# A nanobody interface with an anti-sigma factor antagonist

Target, an anti-sigma factor antagonist from the Terrabacteria group: MNINEDWERKMNITEKEHNGVVVFTLEGRIDTQGAVDLDLALQTSATEGHNQMVLDMAEVKYINSSALRTLADIVTQNRDNGGDLKLAALSQKVKRVFEIIGFDNFFEIYENIDSAVAAFKAG

Starting nanobody (VHH): QLQLVESGGGLVQAGGSMRLSCAASGTIDDFAMGWHRQAPGKQRELVAKIIVNLPEYDDSVKGRFTISRDNTKNTVYLQMNSLKVEDTAVYYCAALDLDNLDLEYWGQGTQVTVSS

In silico complex, binder last:
Amino acid sequence: MNINEDWERKMNITEKEHNGVVVFTLEGRIDTQGAVDLDLALQTSATEGHNQMVLDMAEVKYINSSALRTLADIVTQNRDNGGDLKLAALSQKVKRVFEIIGFDNFFEIYENIDSAVAAFKAG
Amino acid sequence: QLQLVESGGGLVQAGGSMRLSCAASGTIDDFAMGWHRQAPGKQRELVAKIIVNLPEYDDSVKGRFTISRDNTKNTVYLQMNSLKVEDTAVYYCAALDLDNLDLEYWGQGTQVTVSS
């Protein structure tokens, strides 16, 4: 099996905490498997007591219905606990998906990570 | 192919209530669902939509109408309260495929008439 073909389907998630805000940097496709991996990462962080999350989506070019469900579930959960799920650096393609379905009205979307993190500290 | 069939329309007095139903021929889990209306001589307009569990409403119906979905029954509802004469229209159910945003399905419509 060609291992290089398998890496193209994996989404990489890294996380870094800054004063109670957890930034998740996403790289790859948020397809059905990517949505499962994303949900696990975000839920694990939530069970550790974090409810202020930022997704860095600069390297995300694809999002499907499973991913949208994960985002909707997590933002609702975080807001119920007094936090939020803020999104940063959406590509033009993902931004267009959000605008077509109406998700741009439900999420706080920022041009960059710094703005999204700052929004938690201002509030 | 997703087929949508609206029901529950009819004649109602101003100030009254009515519930519309939209039965889908298949699973709606991966669809954004919505209600649109078209009054005589006017353009079709969005009334309400629900993306996963997140509802959104046109300002003209906010606080009076409630959209909901039951994915286990493949059905979407529009509860309409405090109806006004200007709510008179044909109401259409719509489904947008979240995995293929070029695919949108429409019902045939159900007439709602609000009399003064």

## The binding site

The site is mostly helical. Target L68, A72, V97, I100, I101, F103 and F106 offer nonpolar surface, while S65, R69 and N105 offer polar groups. In the starting model, the binder's CDR1 meets target S65 and R69, CDR2 lies across A72, I101 and the phenylalanines, and CDR3 reaches S65, L68, V97, I100 and I101.

All structures and effects described here are predictions, and none rests on measurement. Both chains are numbered sequentially, without an antibody numbering scheme. Substitutions are always in the binder, and each variant is built on and compared with the reference, the best design up to that point.

## CDR2 positions 53 and 51

N53P is computed to be strongly unfavorable. Binder N53 only grazes target A72, D73 and T76, and the variant cannot be placed reliably on the target. With so little contact to lose, the likelier cause is the backbone: proline restricts its angles and removes an amide hydrogen, which may distort CDR2.

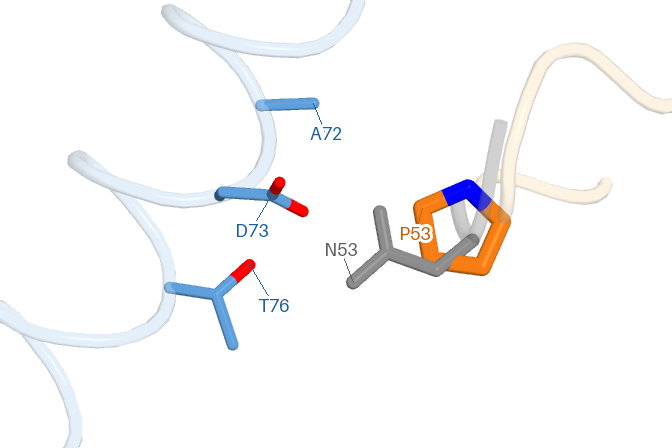
N53P beside target A72, D73 and T76, with the old side chain in gray, the new one in orange and target residues in blue. These views use one predicted model apiece and draw its polar contacts as dashes; the text goes by what most predictions agree on, which may be fewer bonds.

With I51L, predicted affinity falls. Binder I51 rests against target I101 and F103, and leucine keeps both while also reaching F106. These contacts do not explain the loss, though isoleucine's beta-branched shape may fit better here.

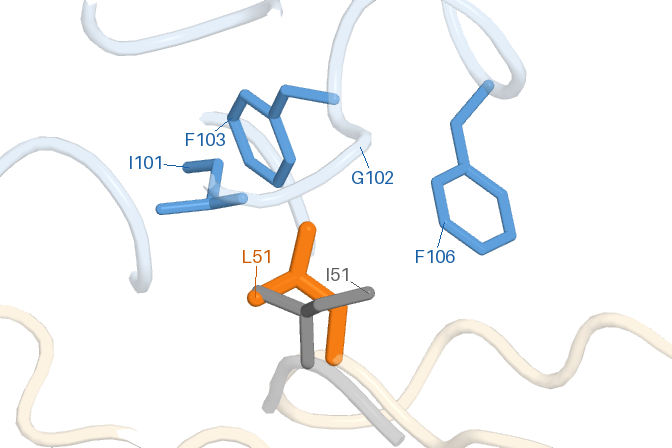
I51L with target I101, G102, F103 and F106.

## CDR3 and the phenylalanine patch

D99S/L101Y lowers predicted affinity sharply. In the reference, binder D99 hydrogen-bonds to the side chain and backbone of target S65, and binder L101 sits against target V97, I100 and I101. The variant has no dependable binding geometry. Serine may be too short for those bonds, or tyrosine too bulky for the aliphatic surface, but the effects cannot be separated.

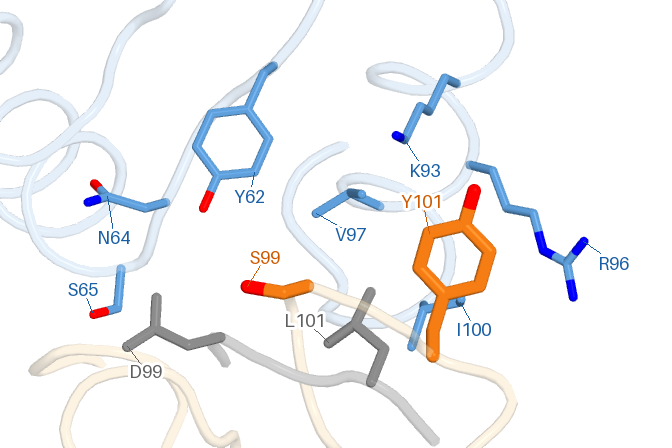
D99S/L101Y among target residues including N64, S65, V97 and I100.

For L54W, the computed effect is also very unfavorable. Binder L54 nestles against target A72, F103 and F106, whereas the tryptophan variant finds no convincing placement. The indole ring is probably too large for the space that leucine fills.

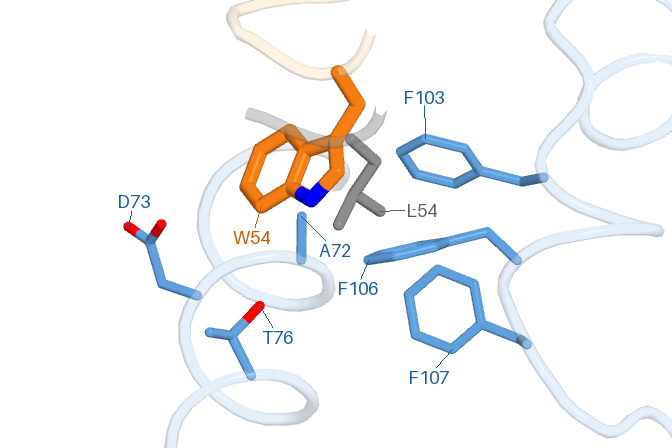
L54W facing target A72, D73, T76, F103, F106 and F107.

## Around target S65, R69 and N105

D29E leaves predicted affinity about level. Binder D29 only brushes target R69, while the longer glutamate lies against it and forms a salt bridge. The cost of desolvating and ordering a flexible side chain may cancel that gain. The reference keeps D29.

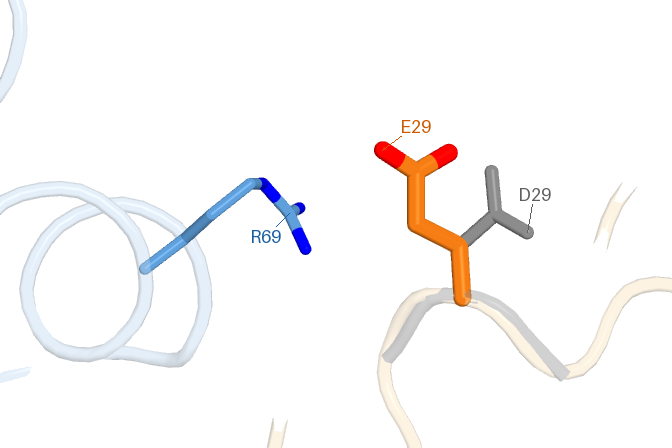
D29E next to target R69.

E56R/L98I is computed to be roughly neutral and is not retained. Binder position 56 trades a hydrogen bond to target N105 for packing against F106. Binder position 98 keeps target S65 and L68 but loses I101. Meanwhile, binder L96 picks up target I101 and binder V52 reaches target L68, so gains may offset losses.

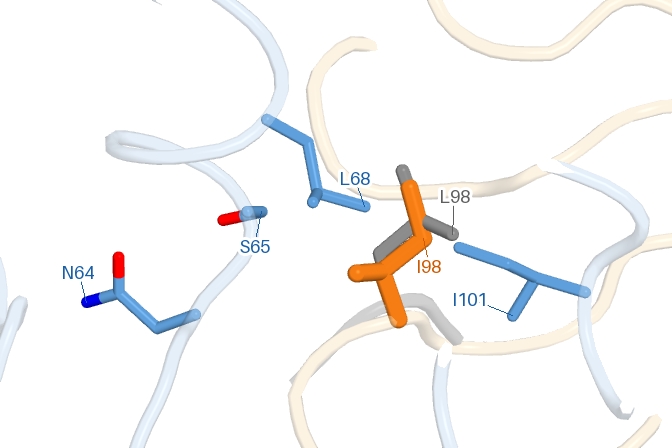
L98I with target N64, S65, L68 and I101.

Under D29K/D30I, predicted affinity falls steeply. Binder D30 forms a salt bridge with target R69 and a hydrogen bond with S65, neither of which an isoleucine side chain can make. Lysine at binder position 29 also puts a positive charge near the arginine. Either change could explain why the modelled complex becomes uncertain.

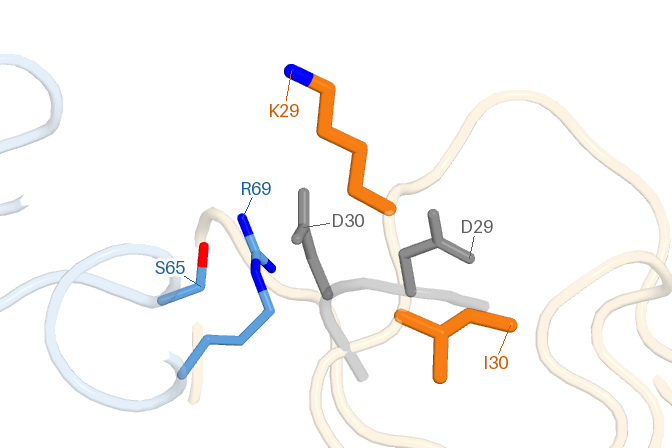
D29K/D30I laid onto the earlier design's pose, beside target S65 and R69.

## CDR2 along the nonpolar surface

K49R/L54V is computed to be highly unfavorable. Binder K49 donates a hydrogen bond to the backbone of target I101, whereas arginine merely skims I100, I101 and G102. The shorter valine at binder position 54 still meets target F103 and F106 but no longer packs against A72. Both losses may contribute.

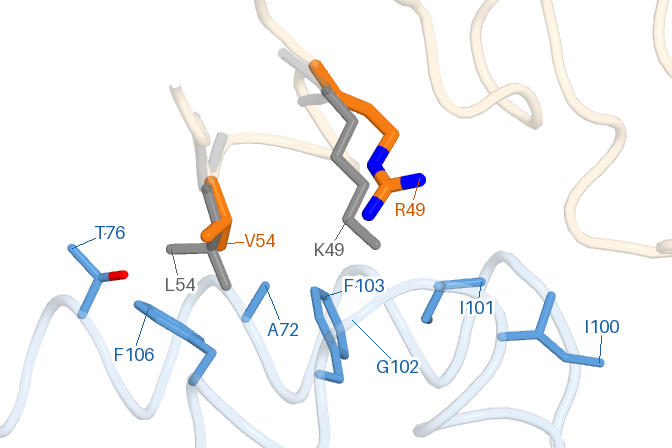
K49R/L54V with target A72, I100, I101, G102, F103 and F106.

I51M brings a large fall in predicted affinity. The isoleucine packs against target I101 and F103, but the methionine variant yields no trustworthy arrangement of the chains. Together with I51L, this suggests that hydrophobicity is not enough and that the position prefers a compact, beta-branched side chain.

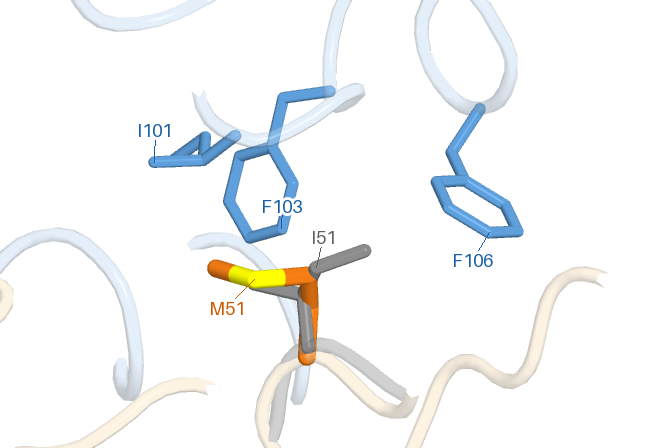
I51M near target I101, F103 and F106.

With V52I, predicted affinity rises, and this variant becomes the reference. Valine and isoleucine both lie against target R69 and A72, so the partners are unchanged. The extra carbon plausibly fills the space beside the alanine and the arginine's aliphatic stem more fully, while preserving beta-branching.

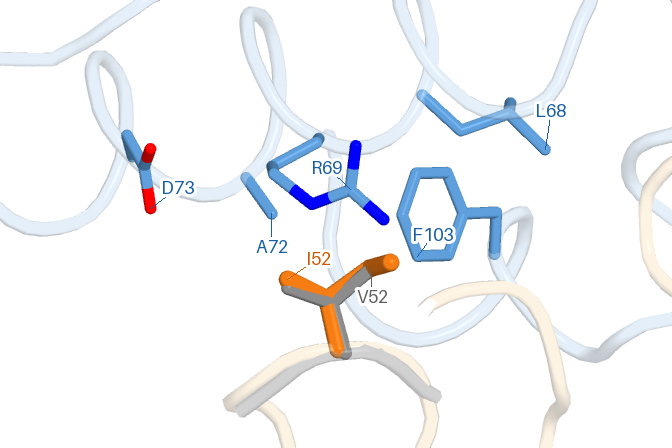
V52I among target L68, R69, A72, D73 and F103.

## CDR1 and the middle of CDR2

F31Y makes no appreciable difference to predicted affinity and is not carried forward. Neither ring keeps a consistent contact with the target, so the added hydroxyl presumably has no partner there.

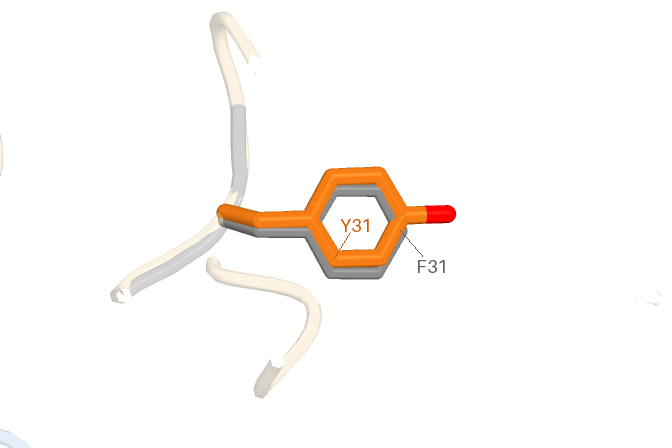
F31Y, with no target residue close enough to be drawn.

D29S/N53P is computed to be strongly unfavorable. In the current reference, binder D29 has a backbone hydrogen bond with target R69, and binder N53 hydrogen-bonds to target T76. The variant settles into no reliable position. Proline alone was similarly damaging earlier and is the likely cause, though a contribution from serine cannot be excluded.

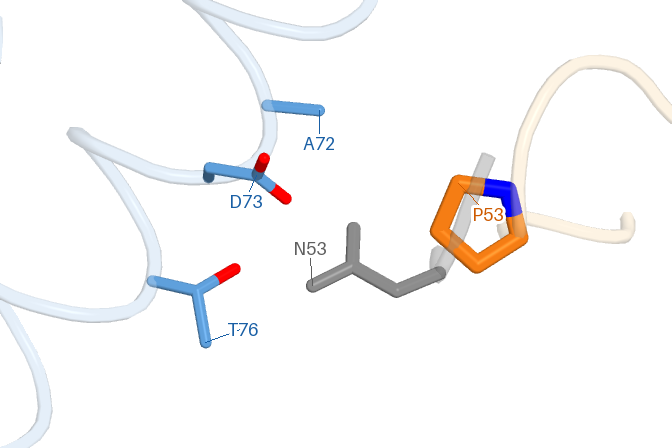
N53P alongside target A72, D73 and T76.

With D30E/L54M, predicted affinity drops substantially. Binder D30 packs against target S65 and pairs with R69, but glutamate makes only glancing contact with them despite having the same charge. Methionine keeps leucine's partners, target A72, F103 and F106. Elsewhere, binder I51 loses the contact it has with target F106 in this reference, and the hydrogen bonds from binder N53 and E56 to target T76 and N105 disappear. Either substitution could be behind this wider loosening.

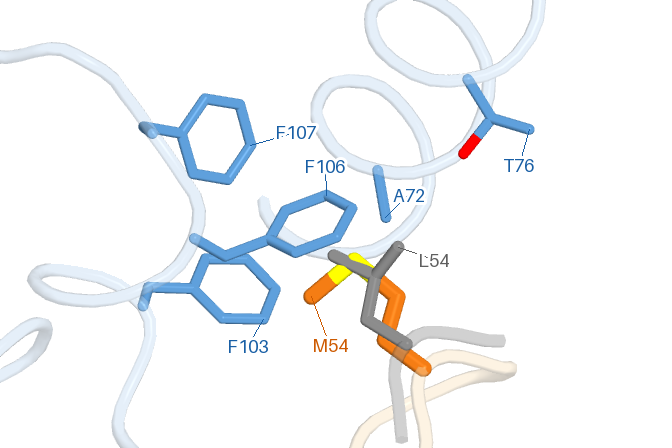
L54M against target A72, T76, F103, F106 and F107.

## CDR2 positions 53 to 56

E56L is computed to be favorable and joins V52I in the reference. The glutamate hydrogen-bonds to target N105 and lies against N105 and F106. Leucine gives up the bond but keeps the packing. A nonpolar side chain probably suits the edge of the phenylalanine patch because it avoids partly burying a charge.

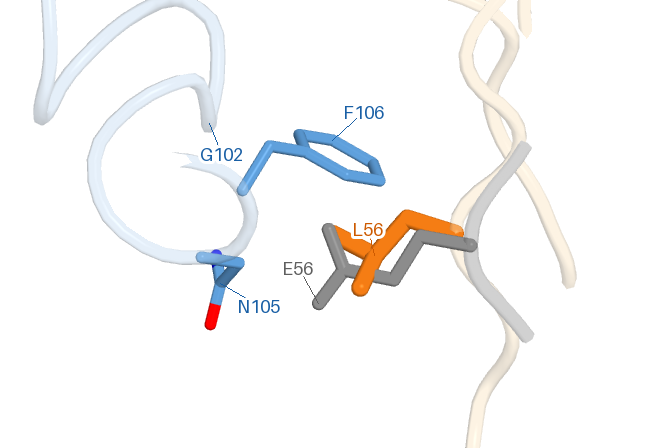
E56L beside target G102, N105 and F106.

For L54I/P55Q, predicted affinity holds about steady, so the reference stands. Isoleucine retains target A72, F103 and F106, while glutamine loses proline's marginal touch on F106. Binder I52, N53 and L56 gain packing against target L68, A72 and G102, respectively. In exchange, binder D30 loses its hydrogen bond to target S65, and binder I51 its packing against target I101 and F106. The shifts appear to balance.

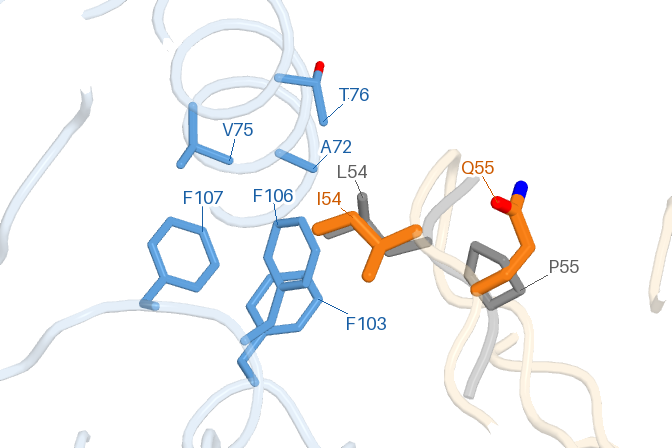
L54I/P55Q with target A72, V75, T76, F103, F106 and F107.

N53H/P55A raises predicted affinity, and both substitutions are kept. Binder N53 has no persistent target contact in this reference. Histidine lies against target A72 and D73 and hydrogen-bonds to T76 and the backbone of A72, making use of a ring that is both flat and polar. Alanine, like proline, scarcely reaches target F106. The contacts point to histidine, but alanine may help by relaxing the backbone, and neither is tested alone.

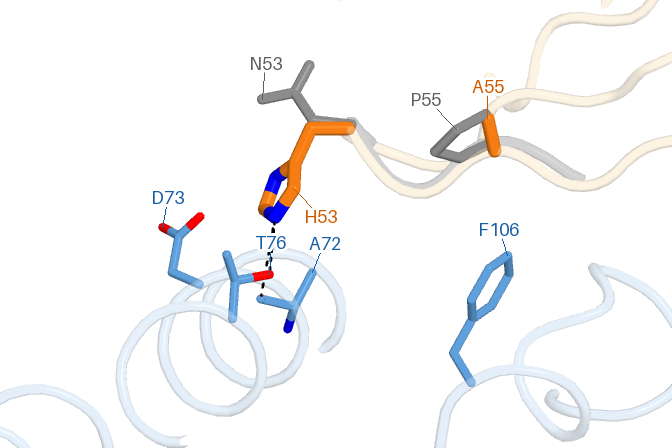
N53H/P55A near target A72, D73, T76 and F106.

## The whole interface

The best design carries V52I/N53H/P55A/E56L. It is computed to be far more favorable than the starting nanobody, and its interface is modelled with confidence.

Final sequence: QLQLVESGGGLVQAGGSMRLSCAASGTIDDFAMGWHRQAPGKQRELVAKIIIHLALYDDSVKGRFTISRDNTKNTVYLQMNSLKVEDTAVYYCAALDLDNLDLEYWGQGTQVTVSS

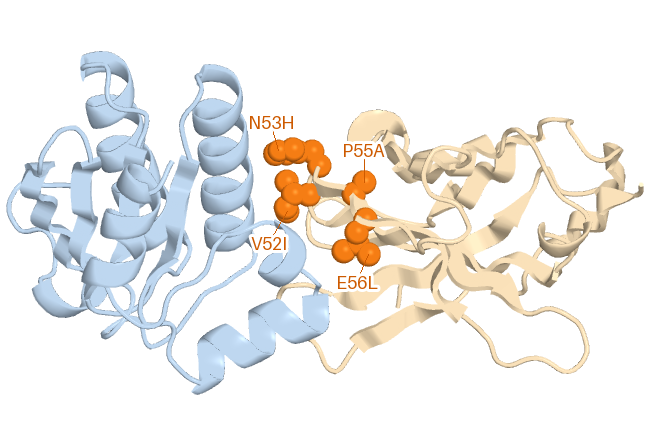
The final complex, with the target in pale blue, the binder in pale orange and side chains that differ from the start as orange spheres.

The predictions favor a closely fitted aliphatic CDR2. Binder I51 and L54 cover target F103 and F106, binder I52 lies on target R69 and A72, and binder L56 extends the packing to target G102, N105 and F106. Isoleucine is the best residue tried at positions 51 and 52, while position 54 takes leucine or, alongside P55Q, isoleucine. In CDR3, binder L98 and L101 continue the nonpolar contact over target L68, V97, I100 and I101.

Around this core, the favored design keeps polar groups of suitable reach: binder D30 for target R69, binder D99 for target S65, and binder K49 for the backbone of target I100 and I101. Replacements of these residues appear only in paired substitutions, so their individual importance is inferred. Binder H53, introduced with A55, adds hydrogen bonds to target A72 and T76.

In the binder, the predictions argue against proline at 53, tryptophan at 54, leucine or methionine at 51, and combinations that disturb D30, K49 or D99. They also show that an added contact, even a salt bridge, need not raise predicted affinity.